# Fitting a minibinder to a peptidase C39-like domain

A binder that covers hydrophobic surface must also accommodate the polar groups around it, since stripping water from them costs energy. That was the problem at this site on a peptidase C39-like domain-containing protein from Erysipelotrichales, where nonpolar side chains on strands lay beside exposed backbone and a polar loop. All structures and binding effects described here were computed, not measured in a laboratory.

Target sequence: MARVLNSYLFPGTSIPSADEPGYHVQTLSPDDHTQDASDTFSRRCVQNIDDGYPVFAAVDLNALYPALAHANHMVIVIGYEKNKDQITSYYIIDPYPPVQDEVHRGLKQFTAQELVRAILVNEEPAYIW

Starting binder: MTPEEMAEEQLKKAEKPIKDFFKSKGGDPEKQLKVIKNALIQLAIIFYKSGDLEAFEFLLDFN

Structure prediction before any mutation:
């Protein structure tokens, strides 16, 4: 999953600019300012989710699940919680069976800090919006 | 089968766990179900246009 997502995130010239409709790719650097990256991700998640669309995020598997190895992983952001204009947490779907439980399966909730950190520490930080 | 039909088939498999999860959080599961359906449609389109087996396998493993 994650390897194929990264191949789409980096090579295509058909990916629209942020102002054009369609699927957008944002790549990140480990040296990016965390708060600026978090604010941008937050706005794009709110915009997409409120319009009825997800955000696909490439994350470090170990950053979300400390018992698991480092791996370039993909999760689907489908919701958020806000407090006073700030996203406090994201709801995601994780398709990876070892992290699923029998009650909610792949549905997870992570704090905004946890998810953004997991994106930034990934070997190939990126998301599709 | 259309991308929309593939997405709907997978959503039926996951509908109850999704409703239970967001009900336990006090939210409105209808909004999240719409977002999830669109995510599945986007994955099915990627598979259809690119032949991407990982996107297709993700759609199949969406439980």
């Amino acid at each position: 999953m994650a390897r194929v997502l990264n191949s789409y995130l980096f090579p295509g010239t058909s990916i629209p600019s942020a102002d054009e409709p369609g699927y957008h790719v944002q790549t990140l650097s480990p040296d990016d300012h965390t708060q600026d990256a978090s604010d941008t991700f937050s706005r794009r998640c709110v915009q997409n989710i409120d319009d009825g669309y997800p955000v696909f995020a490439a994350v470090d598997l170990n950053a979300l699940y400390p018992a698991l190895a480092h791996a370039n992983h993909m999760v689907i952001v489908i919701g958020y919680e806000k407090n006073k204009d700030q996203i406090t947490s994201y709801y995601i779907i994780d398709p990876y069976p070892p992290v699923q439980d029998e009650v909610h399966r792949g549905l997870k909730q992570f704090t905004a800090q946890e998810l953004v950190r997991a994106i930034l520490v990934n070997e190939e930080p990126a998301y599709i919006w | 089968m259309t991308p929309e039909e593939m997405a709907e088939e997978q959503l039926k498999k996951a509908e109850k766990p999704i409703k239970d999860f967001f009900k336990s959080k006090g939210g409105d599961p209808e909004k999240q179900l719409k977002v999830i359906k669109n995510a599945l449609i986007q994955l099915a389109i990627i598979f259809y246009k690119s032949g991407d087996l990982e996107a297709f396998e993700f759609l199949l493993d969406f439980n």

The binder had 63 residues and three helices. Each trial mutated the incumbent, the best design so far, and was compared with it. Mutations came in groups, so explanations for individual residues are inferences.

## Trial 1: Positions 21, 39 and 43

The binder received isoleucine in place of Phe21, arginine in place of Ala39 and alanine in place of Leu43. On helix 1, Phe21 had touched target Tyr91, His104 and Leu107; on helix 2, Ala39 had met target Pro54, and Leu43 target Phe56.

The variant was far inferior by the score, and no reliable pose emerged. Shrinking hydrophobic side chains while pushing a charge toward nonpolar surface may have been responsible.

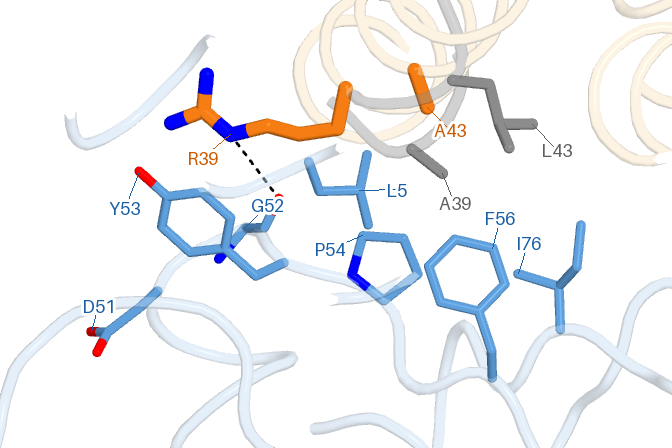
Arginine in place of Ala39 and alanine in place of Leu43 near target Pro54 and Phe56, with old side chains gray, new ones orange and target residues blue. Here and below, any dashes link polar atoms that lie close in one sampled model; the text goes by what most predictions agree on, which may be fewer bonds.

## Trial 2: Positions 32 and 35

Helix 2 took tyrosine in place of Gln32, which had touched target Ile78, and alanine in place of Val35, which had touched target Ile49, Gly52, Tyr53, Pro54 and Ile78.

This design was expected to be a stronger binder and became the incumbent. In a shifted pose, Tyr32 lay against target Ile49, Ile78, Gly79, Tyr80 and Tyr91 and hydrogen-bonded to the Tyr80 backbone. Ala35 retained target Gly52 and Ile78. The ring probably buried more surface, while the smaller neighbor may have let the helix settle.

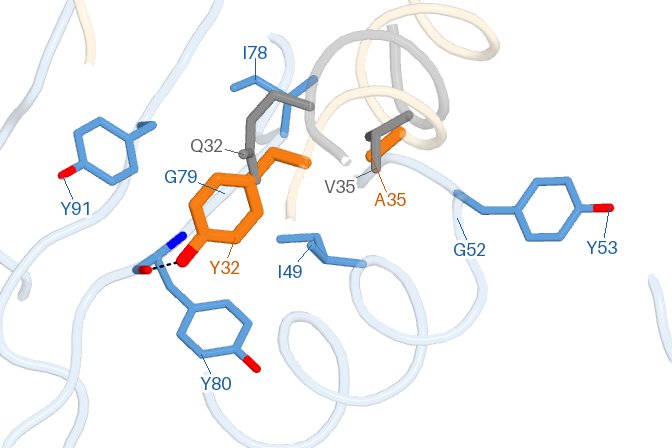
Tyrosine in place of Gln32 and alanine in place of Val35, with target Ile49, Gly52, Ile78 and Tyr80.

## Trial 3: Positions 27 and 35

Proline went in place of Gly27, a loop residue that had grazed target Glu81 and Tyr91, and valine in place of Ala35, which had rested on target Gly52 and Ile78.

By the score, the result was inferior. Pro27 made no lasting contact. Val35 recovered its original partners, but the pose moved and binder Tyr32 left target Ile49. Valine may have crowded the helix, or proline strained the loop.

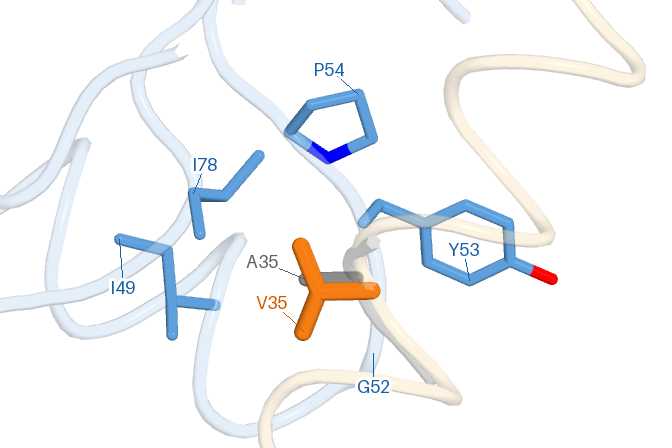
Valine in place of Ala35, with target Ile49, Gly52, Pro54 and Ile78.

## Trial 4: Positions 20, 49 and 62

The mutations were serine in place of Asp20, glutamate in place of Lys49 and proline in place of Phe62. Only Phe62, in the binder's tail, had held a steady contact, with target Arg105.

Far superior by the score, this variant became the incumbent with all three mutations. Ser20 and the backbone of binder Phe21 hydrogen-bonded to target His104, while binder Leu43 and Phe47 reached target Pro95. Pro62 kept target Arg105, and Glu49 made no steady contact. Serine plausibly anchored helix 1, and proline may have stiffened the tail, but their shares could not be separated.

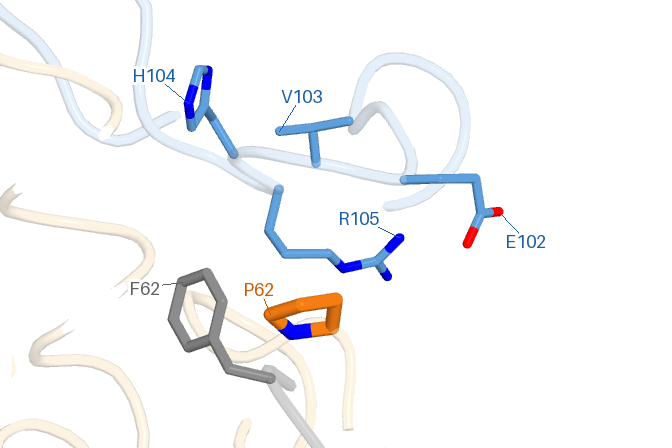
Proline in place of Phe62, beside target His104 and Arg105.

## Trial 5: Positions 32 and 62

Arginine was put in place of Tyr32, and phenylalanine in place of Pro62. Tyr32 had covered target Ile49, Ile78, Gly79 and Tyr91 and bonded to the Tyr80 backbone; Pro62 had touched target Arg105.

A much weaker binder was expected. The pose shifted, Arg32 only brushed the target strand, and Phe62 moved to target Ile93. A flexible, charged chain was probably a poor substitute for a ring on this nonpolar patch.

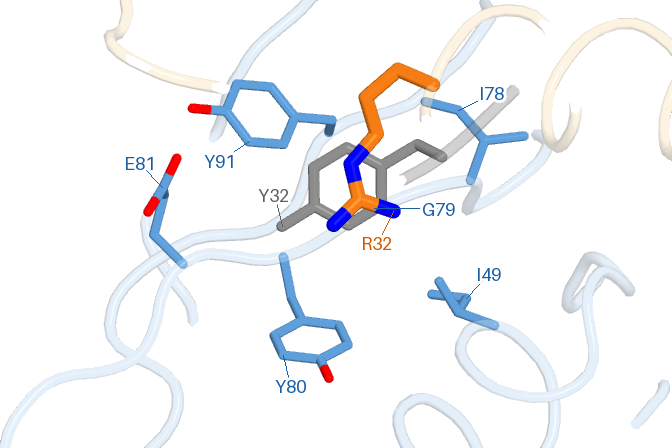
Arginine in place of Tyr32, near target Ile78, Gly79 and Tyr80.

## Trial 6: Positions 38, 43 and 45

Helix 2 received serine in place of Asn38, histidine in place of Leu43 and phenylalanine in place of Ile45. Asn38 had hydrogen-bonded to the target Gly52 backbone, Leu43 had touched target Ile76 and Pro95, and Ile45 had lacked a steady partner.

The design was far inferior by the score. Ser38 lost the bond and His43 scarcely reached target Pro95. Phe45 found target Tyr8, apparently too little to compensate.

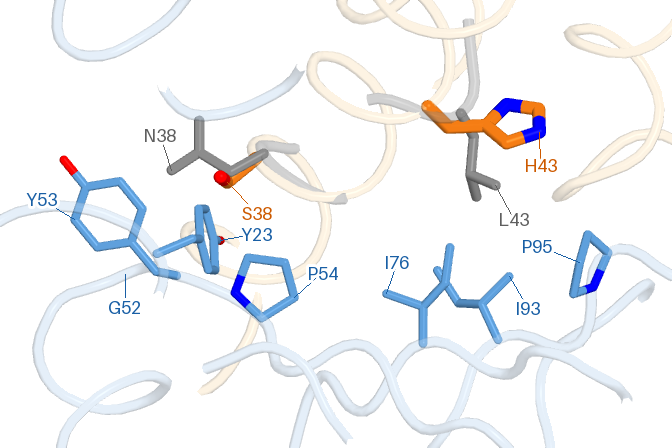
Serine in place of Asn38 and histidine in place of Leu43, with target Gly52, Ile76 and Pro95.

## Trial 7: Positions 21 and 42

This trial placed tyrosine in place of Phe21, which had nestled among target Tyr91, His104, Leu107 and Lys108, and phenylalanine in place of Gln42, which had touched target Phe56.

The variant was expected to bind much more weakly. Yet Tyr21 kept those neighbors and hydrogen-bonded to the backbone of target Lys108 and Gln109, while Phe42 added target Leu5. The bonds from binder positions 20 and 21 to target His104 disappeared, which may have mattered, but the contacts did not explain so large a drop.

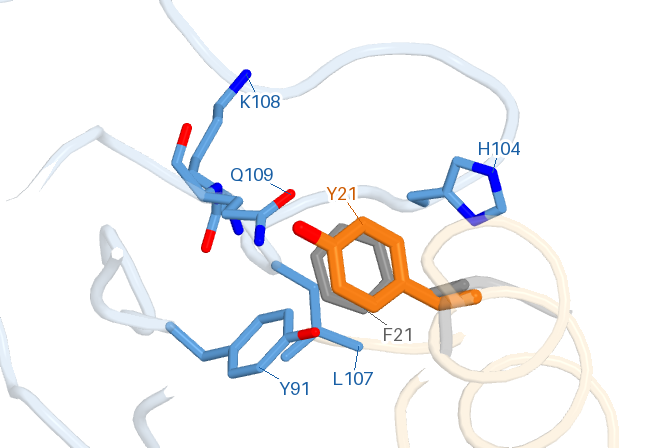
Tyrosine in place of Phe21, among target Tyr91, His104, Lys108 and Gln109.

## Trial 8: Positions 32 and 49

Alanine went in place of Tyr32, the ring over target Ile78 and Gly79, and glycine in place of Glu49, which had no steady target contact.

The score put this variant far below the incumbent, and it could not be placed with confidence. Alanine could supply neither tyrosine's surface nor its hydroxyl, and glycine may have loosened helix 2.

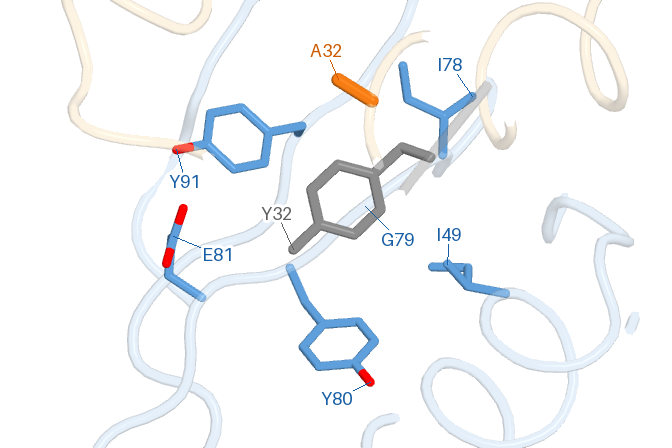
Alanine in place of Tyr32, with target Ile49, Ile78 and Tyr91.

## Trial 9: Positions 21 and 61

The binder took serine in place of Phe21, whose partners included target Tyr91, His104 and Leu107, and valine in place of Asp61, which had skimmed target Arg105.

Predicted binding was much weaker. Ser21 touched only target His104, hydrogen-bonding to it as binder Ser20 let go. Val61 remained peripheral. Losing the ring's hydrophobic burial was the likelier cause.

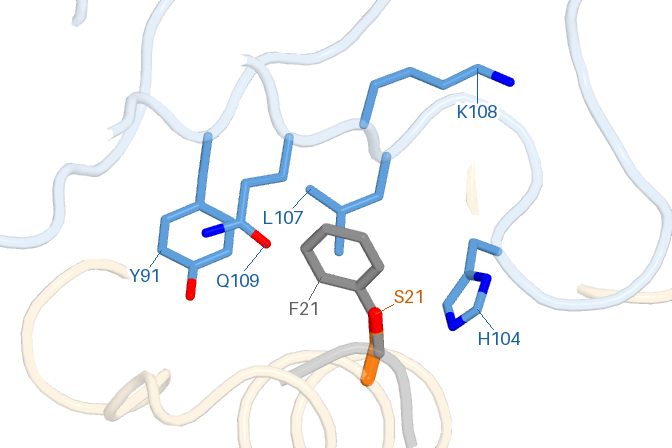
Serine in place of Phe21, near target Tyr91, His104 and Leu107.

## Trial 10: Positions 32 and 47

The mutations were tryptophan in place of Tyr32, which had spanned target Ile49, Ile78, Gly79 and Tyr91, and methionine in place of Phe47, which had touched target Pro95.

The pair proved far inferior by the score. In an altered pose, Trp32 kept only target Gly79 and Tyr91, without the bond to target Tyr80, and Met47 had no steady partner. Aromatic character alone was probably insufficient at position 32.

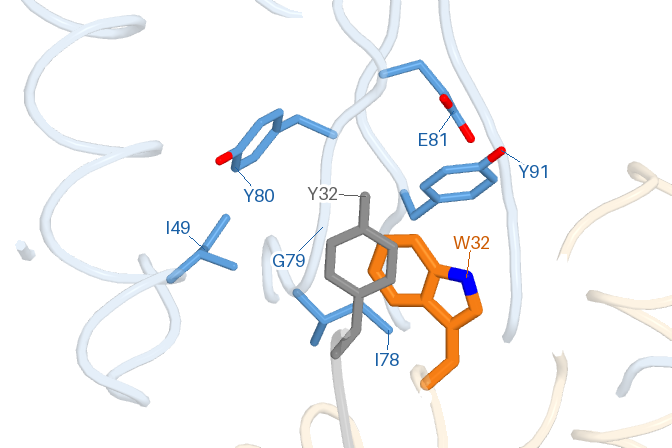
Tryptophan in place of Tyr32, with target Gly79, Tyr80 and Tyr91.

## Trial 11: Positions 35 and 60

Glutamine was put in place of Ala35, which had touched target Ile78 and formed a backbone hydrogen bond with target Gly52. The tail took methionine in place of Leu60, which had touched target Ile93 and Leu107.

This was expected to be a far weaker binder. The pose shifted, Gln35 made only glancing contacts, and binder Tyr32 lost target Ile49 and Ile78. Met60 traded leucine's packing for a backbone bond to target Arg105. As with valine, extra bulk at position 35 may have displaced the helix.

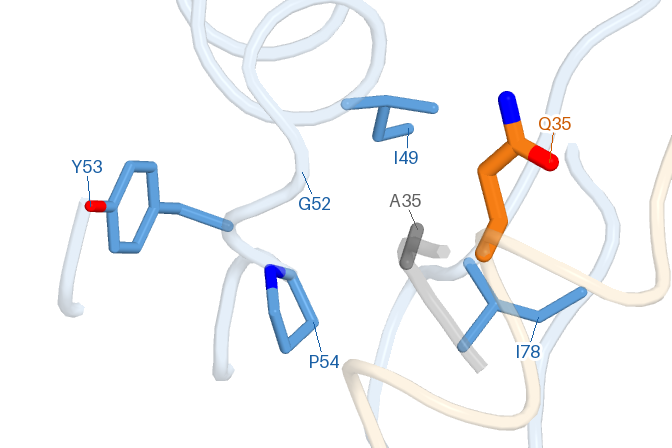
Glutamine in place of Ala35, near target Ile49, Gly52 and Ile78.

## Trial 12: Positions 34 and 58

Aspartate went in place of Lys34, which had touched target Gly52, and glutamine in place of Phe58, on helix 3, whose backbone had hydrogen-bonded to target Arg105.

The variant was about level by the score, and the incumbent stayed. Both contacts survived, suggesting that neither depended on the original side chain.

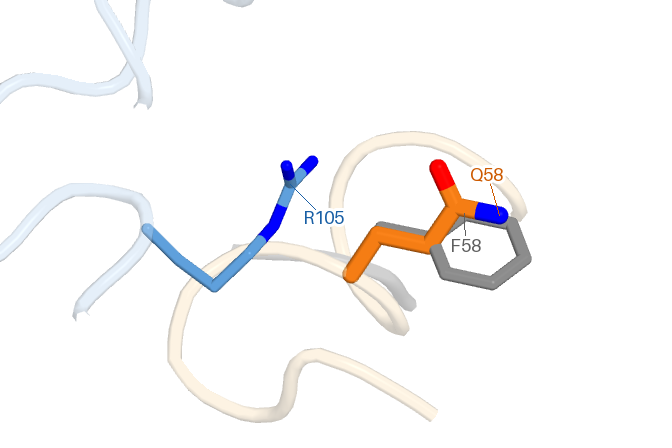
Glutamine in place of Phe58, beside target Arg105.

## Trial 13: Positions 21, 32 and 59

The binder received leucine in place of Phe21, tryptophan in place of Tyr32 and phenylalanine in place of Leu59. Both old rings had touched target Tyr91, among other residues. Leu59 had met target Ile93 and Pro95 and paired its backbone with target Gly106.

The design was far inferior by the score and yielded no dependable pose. Reshaping several hydrophobic contacts together probably spoiled the fit.

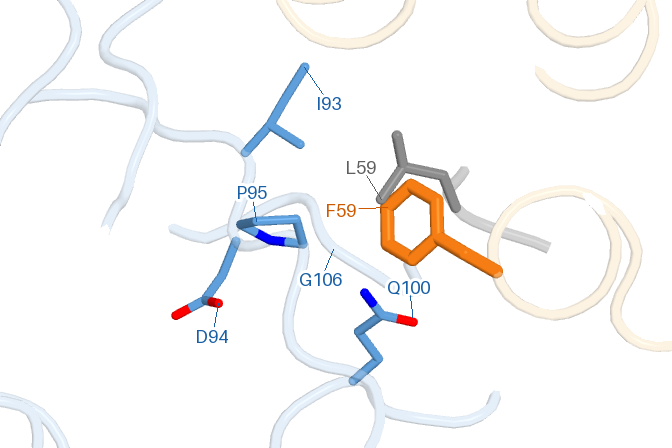
Phenylalanine in place of Leu59 near target Ile93, Pro95 and Gly106, with the variant laid onto the earlier pose.

## Trial 14: Positions 32, 58 and 62

The mutations were asparagine in place of Tyr32, aspartate in place of Phe58 and phenylalanine in place of Pro62. Tyr32 had covered the target strand around Ile78; the other two had contacted target Arg105.

Much weaker binding was predicted. The binder shifted, Asn32 hydrogen-bonded to target Glu81, Asp58 lost steady contact, and Phe62 touched target His104 and Arg105. An exposed polar bond probably could not replace tyrosine's packing.

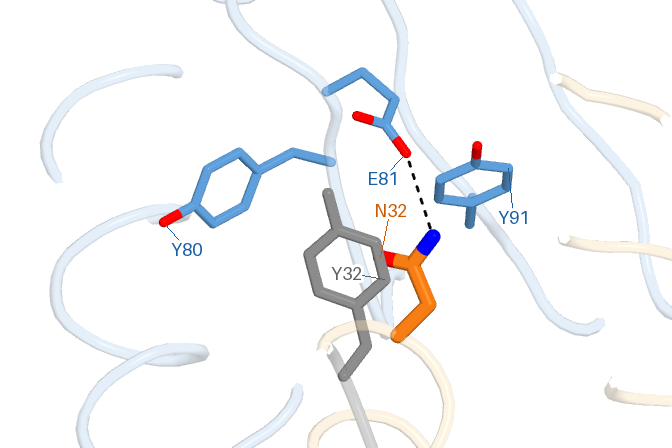
Asparagine in place of Tyr32 near target Tyr80, Glu81 and Tyr91, with the old binder laid onto the new pose.

## Trial 15: Positions 17, 21 and 59

Leucine went in place of Pro17, lysine in place of Phe21 and isoleucine in place of Leu59. Pro17 had grazed target Val103 and His104, Phe21 had sat between target Tyr91 and Leu107, and Leu59 had touched target Ile93 and Pro95.

This variant was inferior by the score. Leu17 gained target His104, Arg105 and Leu107, whereas Ile59 lost target Ile93. Lys21 kept the ring's neighbors but not the backbone bond to target His104. Its hydrocarbon stem may have partly imitated phenylalanine.

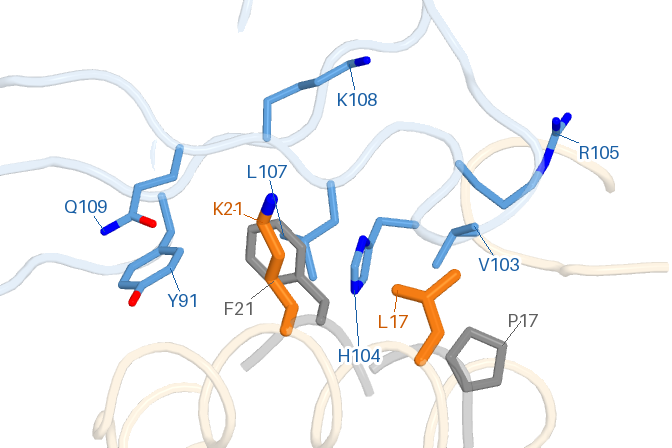
Lysine in place of Phe21 and leucine in place of Pro17, with target Tyr91, His104, Arg105 and Leu107.

## Trial 16: Positions 22, 39 and 58

The binder took methionine in place of Phe22, leucine in place of Ala39 and tryptophan in place of Phe58. These had contacted target Tyr91, target Pro54 and Ile76, and target Arg105, respectively.

A far weaker binder was expected. Met22 kept its partner, Leu39 added target Phe56, and Trp58 moved to target Pro95 and Pro97. However, binder Ala35 lost target Ile78, and the bonds to target His104 vanished. The added bulk may have disturbed the close fit.

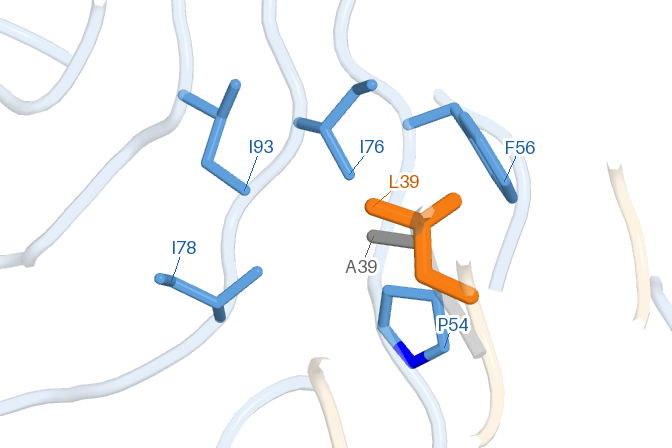
Leucine in place of Ala39, with target Pro54, Phe56 and Ile76.

## What the target wants from a binder

The best design came from trial 4 and was far superior to the start by the score, with a confidently predicted interface. It carried Ser20, Tyr32, Ala35, Glu49 and Pro62.

Final binder: MTPEEMAEEQLKKAEKPIKSFFKSKGGDPEKYLKAIKNALIQLAIIFYESGDLEAFEFLLDPN

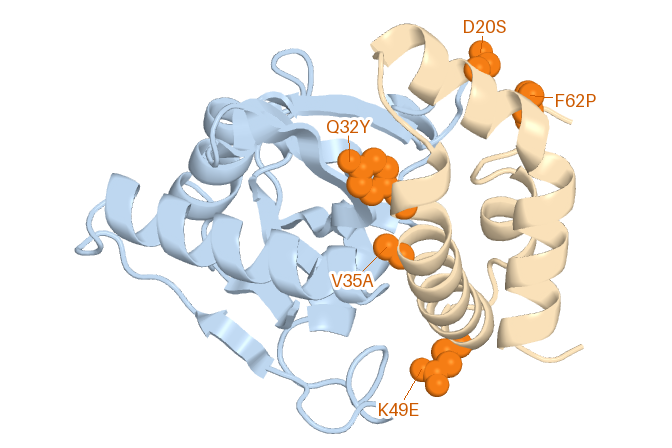
The final complex, with the target pale blue, the binder pale orange and side chains that differ from the start as orange spheres.

The predictions favored two aromatic anchors: binder Phe21 among target Tyr91, His104 and Leu107, and binder Tyr32 across target Ile49 and Ile78, bonded to the Tyr80 backbone. Every variant that replaced either ring fared worse, although each also carried other mutations.

Along helix 2, they favored alanine at 35 and 39, asparagine at 38 for the target Gly52 backbone, and hydrophobic Leu43 and Phe47 against target Pro95. The target's polar loop appeared to suit binder Ser20 at His104 and binder Pro62 at Arg105, with binder Leu59 and Leu60 covering target Ile93 nearby. Binder positions 34 and 58 tolerated aspartate and glutamine.

The predictions argued against bulk where helix 2 approached the target closely, and against trading hydrophobic packing for small, polar or charged side chains. New contacts seldom seemed to pay when established ones were lost.